The starting design is a 94-residue minibinder that lays its first helix across helices and strands of its target, aldoketomutase, with its N-terminal loop and third helix touching nearby. All structures and outcomes here are model predictions, untested by experiment.

Target sequence: MKFLHSMIRVTDVEKSLHFYTELLGLKLLRKKDYPQGRFTLYYLATEEGEPEIEFTHNWDTQEYTQGNNFGHFAFQVDNIYQLCERLEEAGITILRPPRDGHMAFIKDPNGISIELLQAGDALPPSDKWRNRESVGSW

Starting binder sequence: GEPPRDQSIEGVLLRVKRYSIAMKYAQEAKRLGEGVSPEKVVEKLNAAGPDIPISAEEALRLQRHVREAAGLPTSKEQDAKDARAIAEYLRRNQ

Predicted starting complex, target first:
């Protein structure tokens, strides 16, 4: 058995692709149009051959709700402080700040929760982050 | 809704690049406490892909995103003003 992908539904493709590619560093590997079904699929991964996120863009759907069940994706990152600073400068809210130098939470443009985990040991305390309050829910 | 715009990977990547440029403009305007200009949006987005001029529809959509990201008011009246400015800019620069 091999885990191939998880699928999420997206409404604004360019906004979602910007978030996952330009801000998070994933690659857009391929896309496939299904005009008869009126939807498009996009496939993203950190590298070719890695587990993928599949976007489903239904052309006729403008909104989705999250419900109360779905959890989050998680990514291991090289430097959680640098990434969170870059995300914040790009206008992304850091819902759970990396106070411990180890873990943070954000949401994607579709309301999907994303956990960021520092590779290796937690980073030394940062004055910017160690007392930063959480906001919202994740 | 309508069919996807350009269906090629290259077209998708250009639209993503244009979105990214628009968001950078919005964050800069927000940081400086400045307004945003639909003419500047079109100018920046065409510069990113000079062989593929941006459509009036995509430019207006991105102008709305720019206003939202910059924390500026949005309304039907503002959309109509921006749409007219975009159409005039595109007409003059074709």
């Amino acid at each position: 058995m091999k885990f191939l992908h998880s699928m999420i539904r997206v409404t604004d493709v360019e906004k979602s692709l910007h978030f996952y590619t330009e801000l998070l560093g994933l690659k857009l590997l391929r896309k496939k149009d299904y005009p008869q079904g009126r939807f498009t699929l996009y496939y993203l991964a950190t590298e070719e051959g890695e587990p993928e996120i599949e976007f489903t863009h239904n052309w006729d759907t403008q909104e989705y709700t999250q419900g109360n069940n779905f959890g989050h994706f998680a990514f291991q990152v090289d430097n959680i402080y640098q990434l969170c600073e870059r995300l914040e400068e790009a206008g992304i809210t850091i819902l759970r700040p990396p106070r411990d130098g180890h873990m943070a939470f954000i949401k994607d443009p579709n309301g999907i929760s994303i956990e960021l985990l520092q590779a290796g040991d937690a980073l030394p305390p940062s004055d910017k982050w160690r007392n930063r309050e959480s906001v919202g829910s994740w | 809704g309508e069919p996807p715009r350009d269906q090629s990977i290259e077209g998708v990547l250009l639209r993503v690049k244009r979105y990214s440029i628009a968001m950078k403009y919005a964050q800069e305007a927000k940081r400086l406490g400045e307004g945003v200009s639909p003419e500047k949006v079109v100018e920046k987005l065409n510069a990113a892909g000079p062989d593929i001029p941006i459509s009036a529809e995509e430019a207006l959509r991105l102008q709305r995103h720019v206003r939202e990201a910059a924390g500026l008011p949005t309304s039907k009246e503002q959309d109509a003003k921006d749409a007219r400015a975009i159409a005039e800019y595109l007409r003059r620069n074709q």

Along the first helix, the binder's I9 and V12 rest on the target's strands, while R15, V16, Y19 and S20 meet the target helix bearing E14 and H18. The binder's loop reaches the target's K31, D33, R38, W59 and D60. Each trial makes replacements in the binder and is compared with the reference, the best design so far.

Trial 1 combines E2W, V16L and R61K. E2 grazes the target's R38 and W59, V16 sits against its E14, L17 and H18, and R61 forms salt bridges with its D12 and E14. These replacements may leave the binder about as potent as the reference, which stays. W2 only brushes R38, L16 retains L17 and H18, and K61 keeps the salt bridges. Preserving hydrophobicity at 16 and charge at 61 probably explains the tolerance.

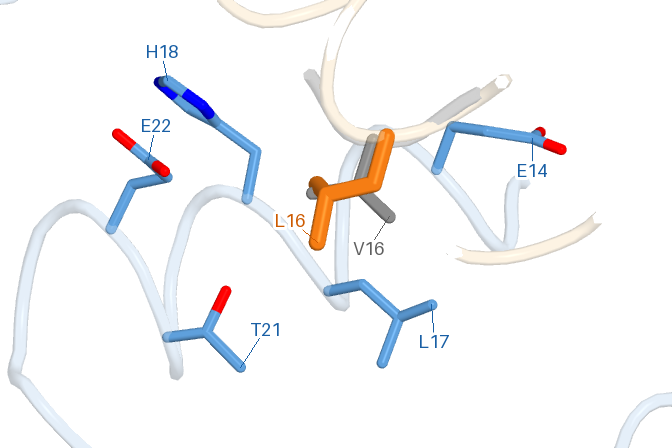
V16L near the target's E14, L17 and H18, with the old side chain gray, the new one orange and target residues blue. Here and below, any dashes link polar atoms that lie close in one sampled model; a bond that most other predictions lack is treated as absent in the text.

Trial 2 pairs Q7Y with V16Q. Q7 makes a backbone hydrogen bond to the target's K31 and leans on D33, while V16 lies against the target helix. For this variant, predicted affinity declines sharply, and the model cannot place it reliably. A polar amide may suit the target's L17 poorly, though the bulky tyrosine could also be responsible.

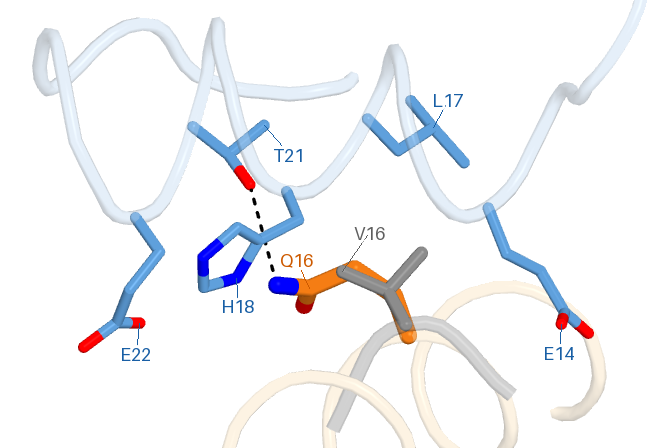
V16Q beside the target's E14, L17 and H18.

Trial 3 tries V12I and S20W. V12 nestles against the target's K31 and Y42, and S20 hydrogen-bonds to its H18. The pair is predicted to hinder binding severely, and no dependable complex emerges. Both side chains grow, and tryptophan gives up serine's hydroxyl, so crowding or a lost hydrogen bond is plausible.

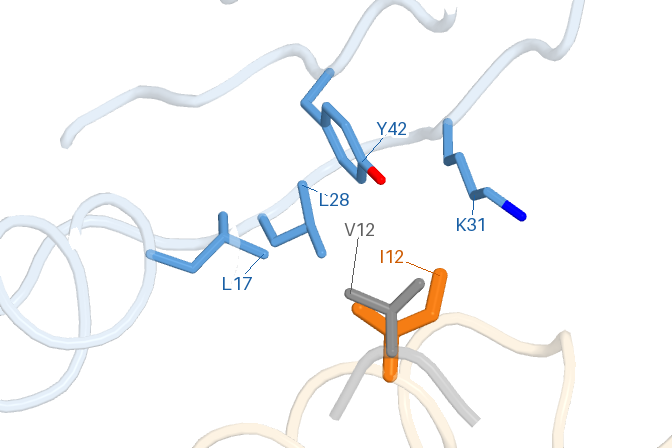
V12I with the target's L17, L28, K31 and Y42.

Trial 4 makes only V16A, at the valine touching the target's E14, L17 and H18. Benchmarked against the reference, the variant ranks lower for predicted binding. Its placement is uncertain, but the cost belongs to this one replacement. Alanine is probably too short to fill the space against the target helix.

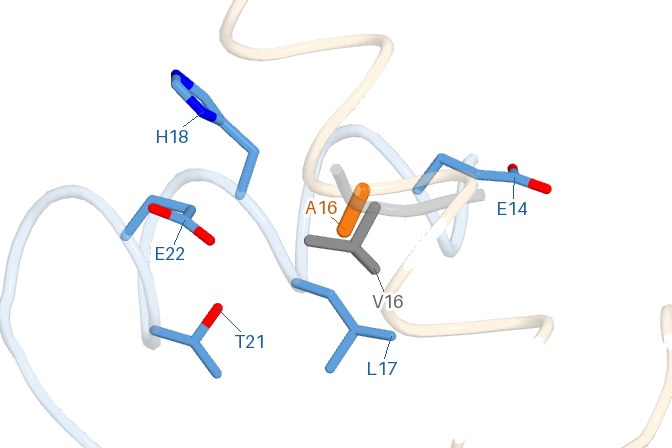
V16A facing the target's E14, L17 and H18.

Trial 5 introduces Q7N and Y19F. Q7 contacts the target's K31 and D33, and Y19 lies across its E14, K15 and H18. Predicted binding goes up, and this variant becomes the reference. N7 keeps the backbone bond but leaves D33, F19 keeps the tyrosine's partners, and the binder's G1 loses its hydrogen bonds. The hydroxyl at 19 seems dispensable, but these contacts do not explain the gain.

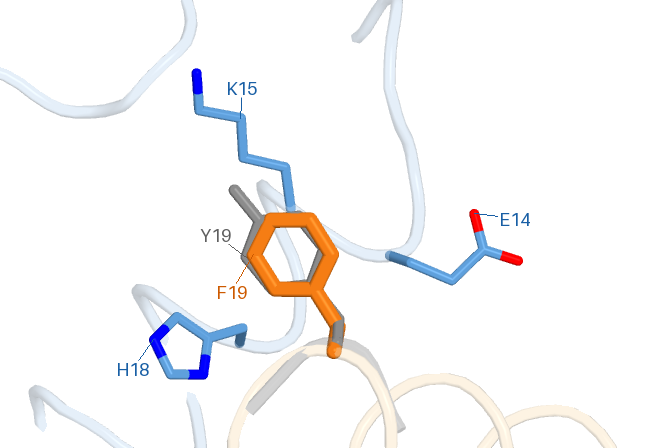
Y19F against the target's E14, K15 and H18.

Trial 6 tests V12R and S20E, changing the valine on the target's K31 and Y42 and the serine bonded to its H18. These replacements may render the binder far less potent than the reference. No trustworthy binding position is found. Arginine would bring bulk and positive charge next to K31, and glutamate may be too long to stand in for serine.

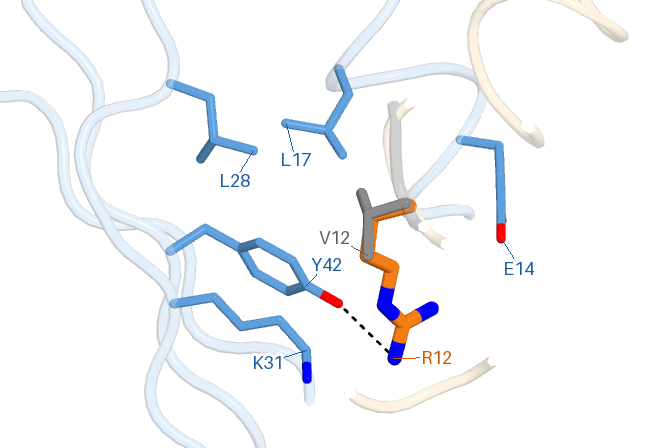
V12R among the target's L17, L28, K31 and Y42.

Trial 7 brings N7I and V16K. N7 holds the backbone bond to the target's K31, and V16 here touches its L17 and H18. The variant's computed affinity falls steeply, and its position on the target is unresolved. Lysine would put a charge against the hydrophobic L17, while branched isoleucine could restrict the loop. Either might account for the loss.

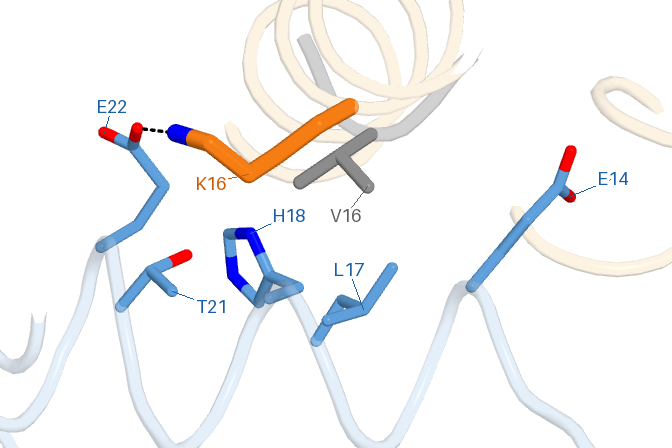
V16K near the target's E14, L17 and H18.

Trial 8 combines N7G, at the residue bonded to the target's K31, with F19Y, at the ring covering its E14, K15 and H18. Together they are predicted to help binding, and both are carried forward. G7 keeps the backbone bond, while Y19 touches K15 and H18. The new reference differs from the start only by Q7G, so glycine earns the gain accumulated so far. Its flexibility may let the loop settle more comfortably.

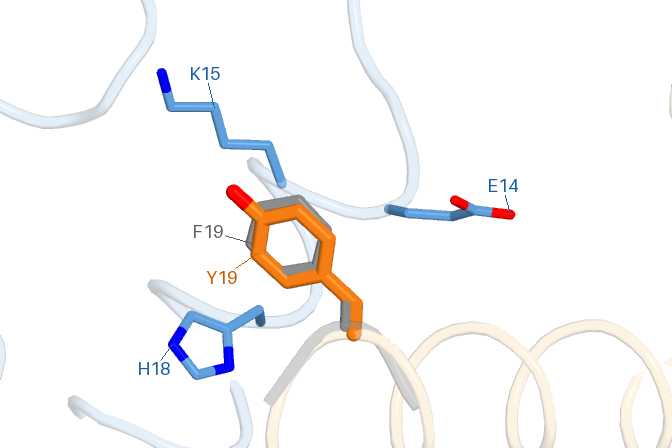
F19Y alongside the target's E14, K15 and H18.

Trial 9 makes D6N and R15V. D6 just skims the target's K31, whereas R15 lies against its E14 and forms a salt bridge with it. Against the reference, this variant ranks far lower for predicted binding. N6 still skims K31, and V15 touches E14 without pairing with its charge. New contacts from the binder's G1 and P3 do not compensate. The missing salt bridge is a likely cause, although the aspartate's charge disappears too.

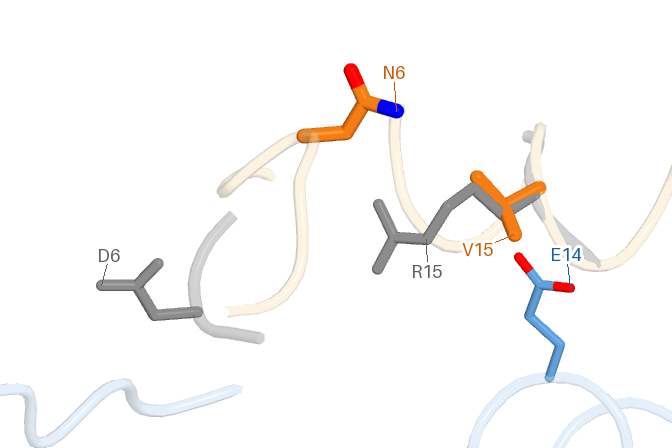
D6N and R15V with the target's E14, the old binder laid onto the new pose.

Trial 10 pairs R5K with Y19Q. R5 has only glancing contact with the target's W59, and Y19 rests on its K15 and H18. Predicted binding goes down a long way, leaving no reliable arrangement to inspect. Since lysine preserves the charge at 5, losing the broad aromatic surface at 19 is the likelier explanation.

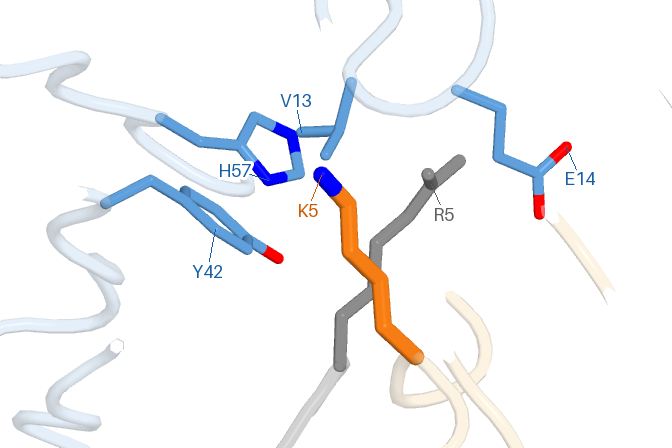
R5K near the target's V13, E14, Y42 and H57, the variant laid onto the earlier design's pose.

Trial 11 tries V12F and V16L. V12 contacts the target's K31 and Y42, and V16 its L17 and H18. The pair may make the binder much less potent than the reference, and the model settles on no convincing complex. Leucine at 16 is tolerated in trial 1, so suspicion falls on F12, whose ring may not fit the valine's space.

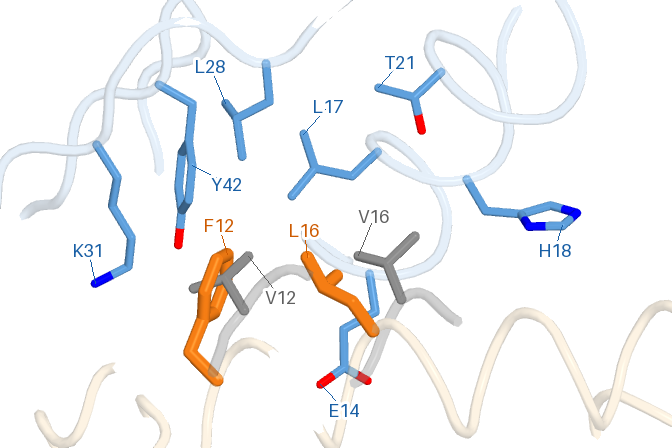
V12F and V16L with the target's L17, H18, K31 and Y42.

Trial 12 makes I9F alone. I9, near the beginning of the first helix, now rests on the target's L28 and R30. For this variant, predicted affinity improves, making it the reference. F9 spans L28, L29 and R30, and the binder's D6 comes against the target's Y42. A flat ring probably covers this stretch of strand more fully than isoleucine can.

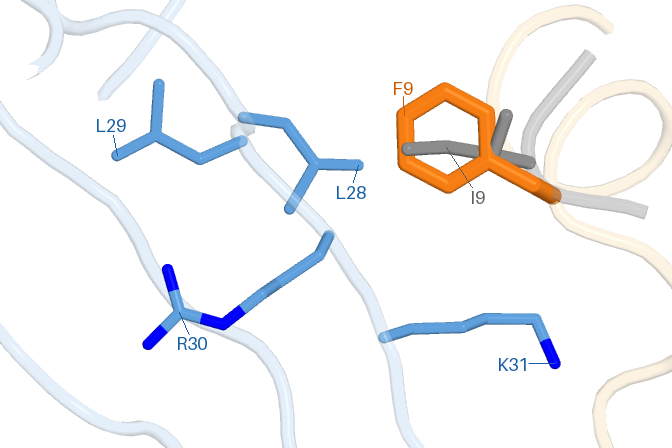
I9F over the target's L28, L29, R30 and K31.

Trial 13 follows with F9L, replacing the ring spread over the target's L28, L29 and R30. This replacement is predicted to hinder binding, so phenylalanine stays. L9 reaches only L28, and the binder's loop loses contacts with the target's R38, D33 and W59. Hydrophobicity alone seems insufficient here, and the ring may also steady the neighboring loop.

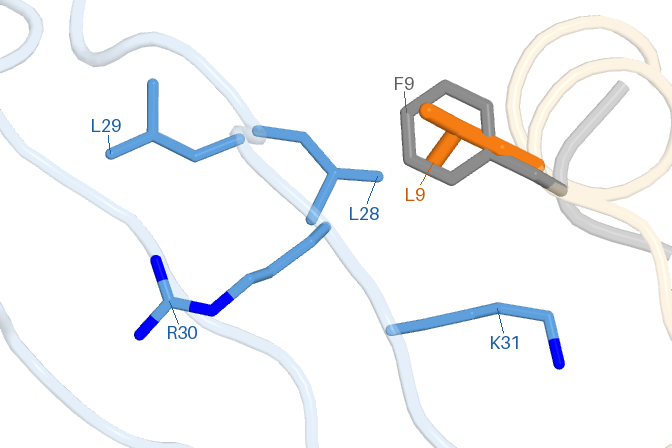
F9L beside the target's L28, L29, R30 and K31.

Trial 14 combines P4E, R15K and Q27L. P4 leans on the target's D33, R15 pairs with its E14, and Q27 touches its A90. Compared with the reference, the variant ranks much lower for predicted binding. E4 gains a salt bridge to K31 but brings negative charge close to D33. K15 touches E14 without a salt bridge, and L27 stays on A90. Repulsion and the lost pairing could both contribute, and lysine evidently need not reproduce arginine's geometry.

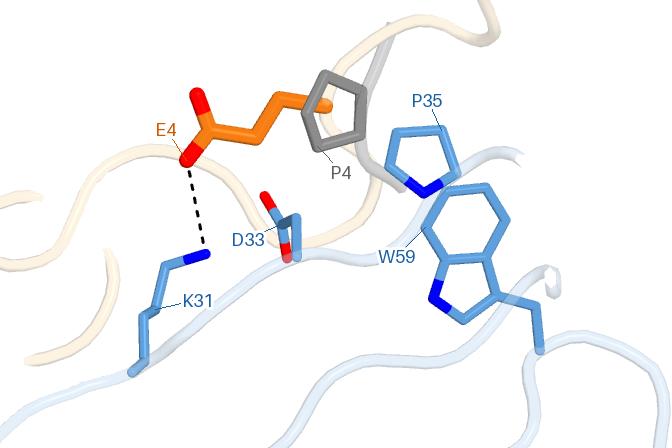
P4E among the target's K31, D33, P35 and W59.

Trial 15 tests P4N, Q27S and H65F. P4 and Q27 rest on the target's D33 and A90, respectively, and H65, in the third helix, grazes its D12. Predicted binding goes down. N4 leaves D33 and merely brushes W59, S27 hydrogen-bonds to the backbone of E89, and F65 still grazes D12. The binder's F9 also loses the target's L29. Removing proline may loosen the loop, though its effect is not isolated.

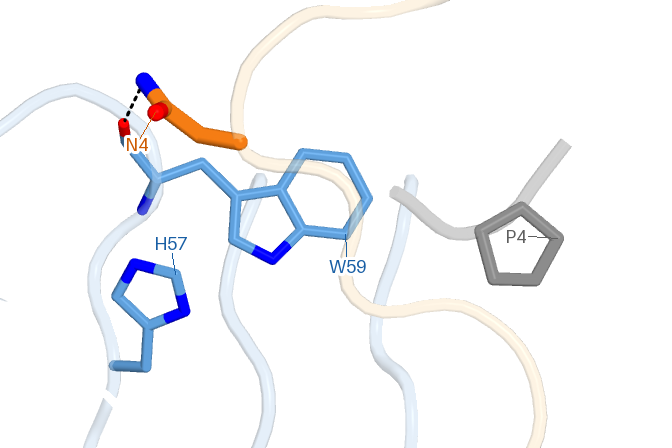
P4N near the target's H57 and W59, the old binder laid onto the new pose.

Trial 16 introduces Y19F, Q27M and K44L. Y19 covers the target's E14, K15 and H18, Q27 touches its A90, and K44, in the second helix, makes no lasting target contact. Together they may render the binder more potent, and all enter the reference. F19 keeps the same partners, M27 extends over A90 and G91, and L44 stays clear of the target. The binder's D6 also settles against the target's T40. Methionine's flexible, nonpolar chain plausibly suits its small neighbors, but the credit cannot be divided.

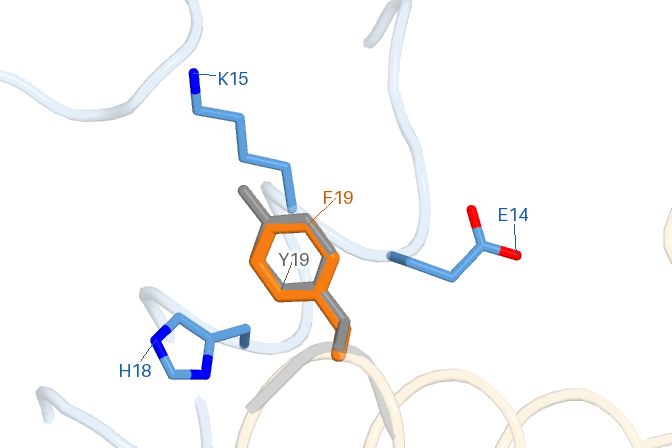
Y19F with the target's E14, K15 and H18.

Trial 17 makes F9I and F19Y. F9 lies on the target's L28, L29 and R30, and F19 on its E14, K15 and H18. For this variant, modelled affinity drops markedly. I9 lets go of L29, Y19 lets go of E14, and the binder's D6 no longer rests on the target's T40 and Y42. This fits the benefit of I9F in trial 12, although tyrosine may add to the cost.

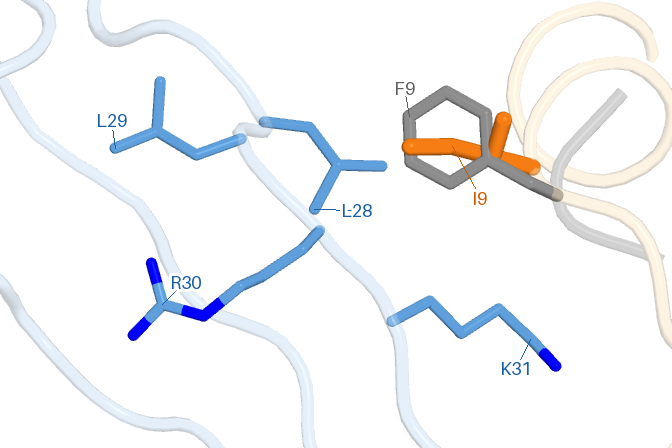
F9I against the target's L28, L29, R30 and K31.

Trial 18 pairs R5I with R61N. R5 now rests on the target's W59 and hydrogen-bonds to its backbone, while R61 forms a salt bridge with its E14. The pair is predicted to be roughly neutral for binding, and the reference stays. I5 only brushes H57, N61 has no persistent partner, and the binder's S20 gains contact with the target's E22. Both arginines appear dispensable, a reminder that a visible interaction need not contribute much.

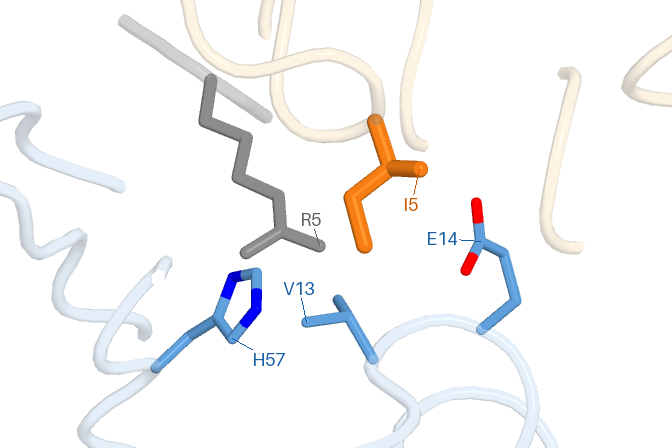
R5I near the target's V13, E14 and H57, the old binder laid onto the new pose.

Trial 19 combines F9L and R61E, changing the ring on the target's L28, L29 and R30 and the arginine paired with its E14. Set against the reference, the variant ranks lower for predicted binding. L9 touches only L28, E61 makes no stable contact, and the binder's E2 loses its salt bridge to the target's R38. F9L alone is unfavorable in trial 13, so it could explain this result without any cost from the charge reversal.

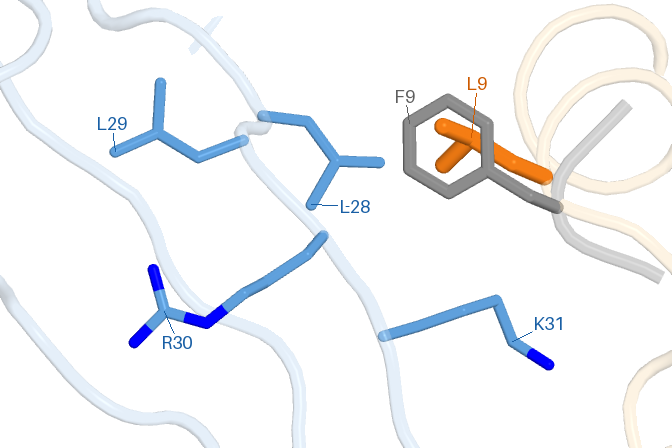
F9L with the target's L28, L29, R30 and K31.

The best design overall comes from trial 16 and carries Q7G, I9F, Y19F, Q27M and K44L. Its predicted binding is far better than the start's, and its interface is modelled with confidence.

Final binder sequence: GEPPRDGSFEGVLLRVKRFSIAMKYAMEAKRLGEGVSPEKVVELLNAAGPDIPISAEEALRLQRHVREAAGLPTSKEQDAKDARAIAEYLRRNQ

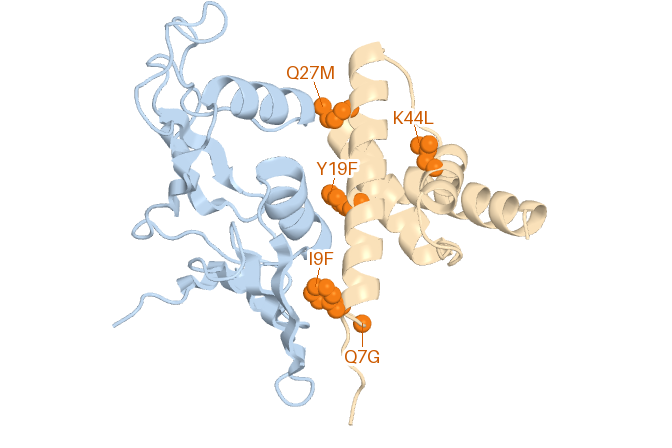
The whole final complex, with the target pale blue, the binder pale orange and side chains that differ from the start as orange spheres.

The predictions favor a binder whose first helix carries the interface. The clearest preference is phenylalanine at 9, covering the target's L28, L29 and R30 better than leucine or isoleucine. Valine suits 12, against K31 and Y42, and a medium-sized hydrophobic residue suits 16, against L17. Arginine at 15 pairs with the target's E14, an aromatic ring at 19 covers K15 and H18, and serine at 20 hydrogen-bonds to H18. Methionine at 27 fits over A90 and G91, though its own contribution is unknown.

In the binder's loop, the predictions favor glycine at 7, bonded through its backbone to the target's K31. The best design also retains P4 against the target's D33, and D6 hydrogen-bonded to its T40, Y42 and H57. Positions 5 and 61 look forgiving. Alanine at 16 is best avoided. So, on evidence from combined replacements, are larger residues at 12 or 20, polar or charged ones at 16, negative charge at 4, and the loss of arginine at 15 or the ring at 19.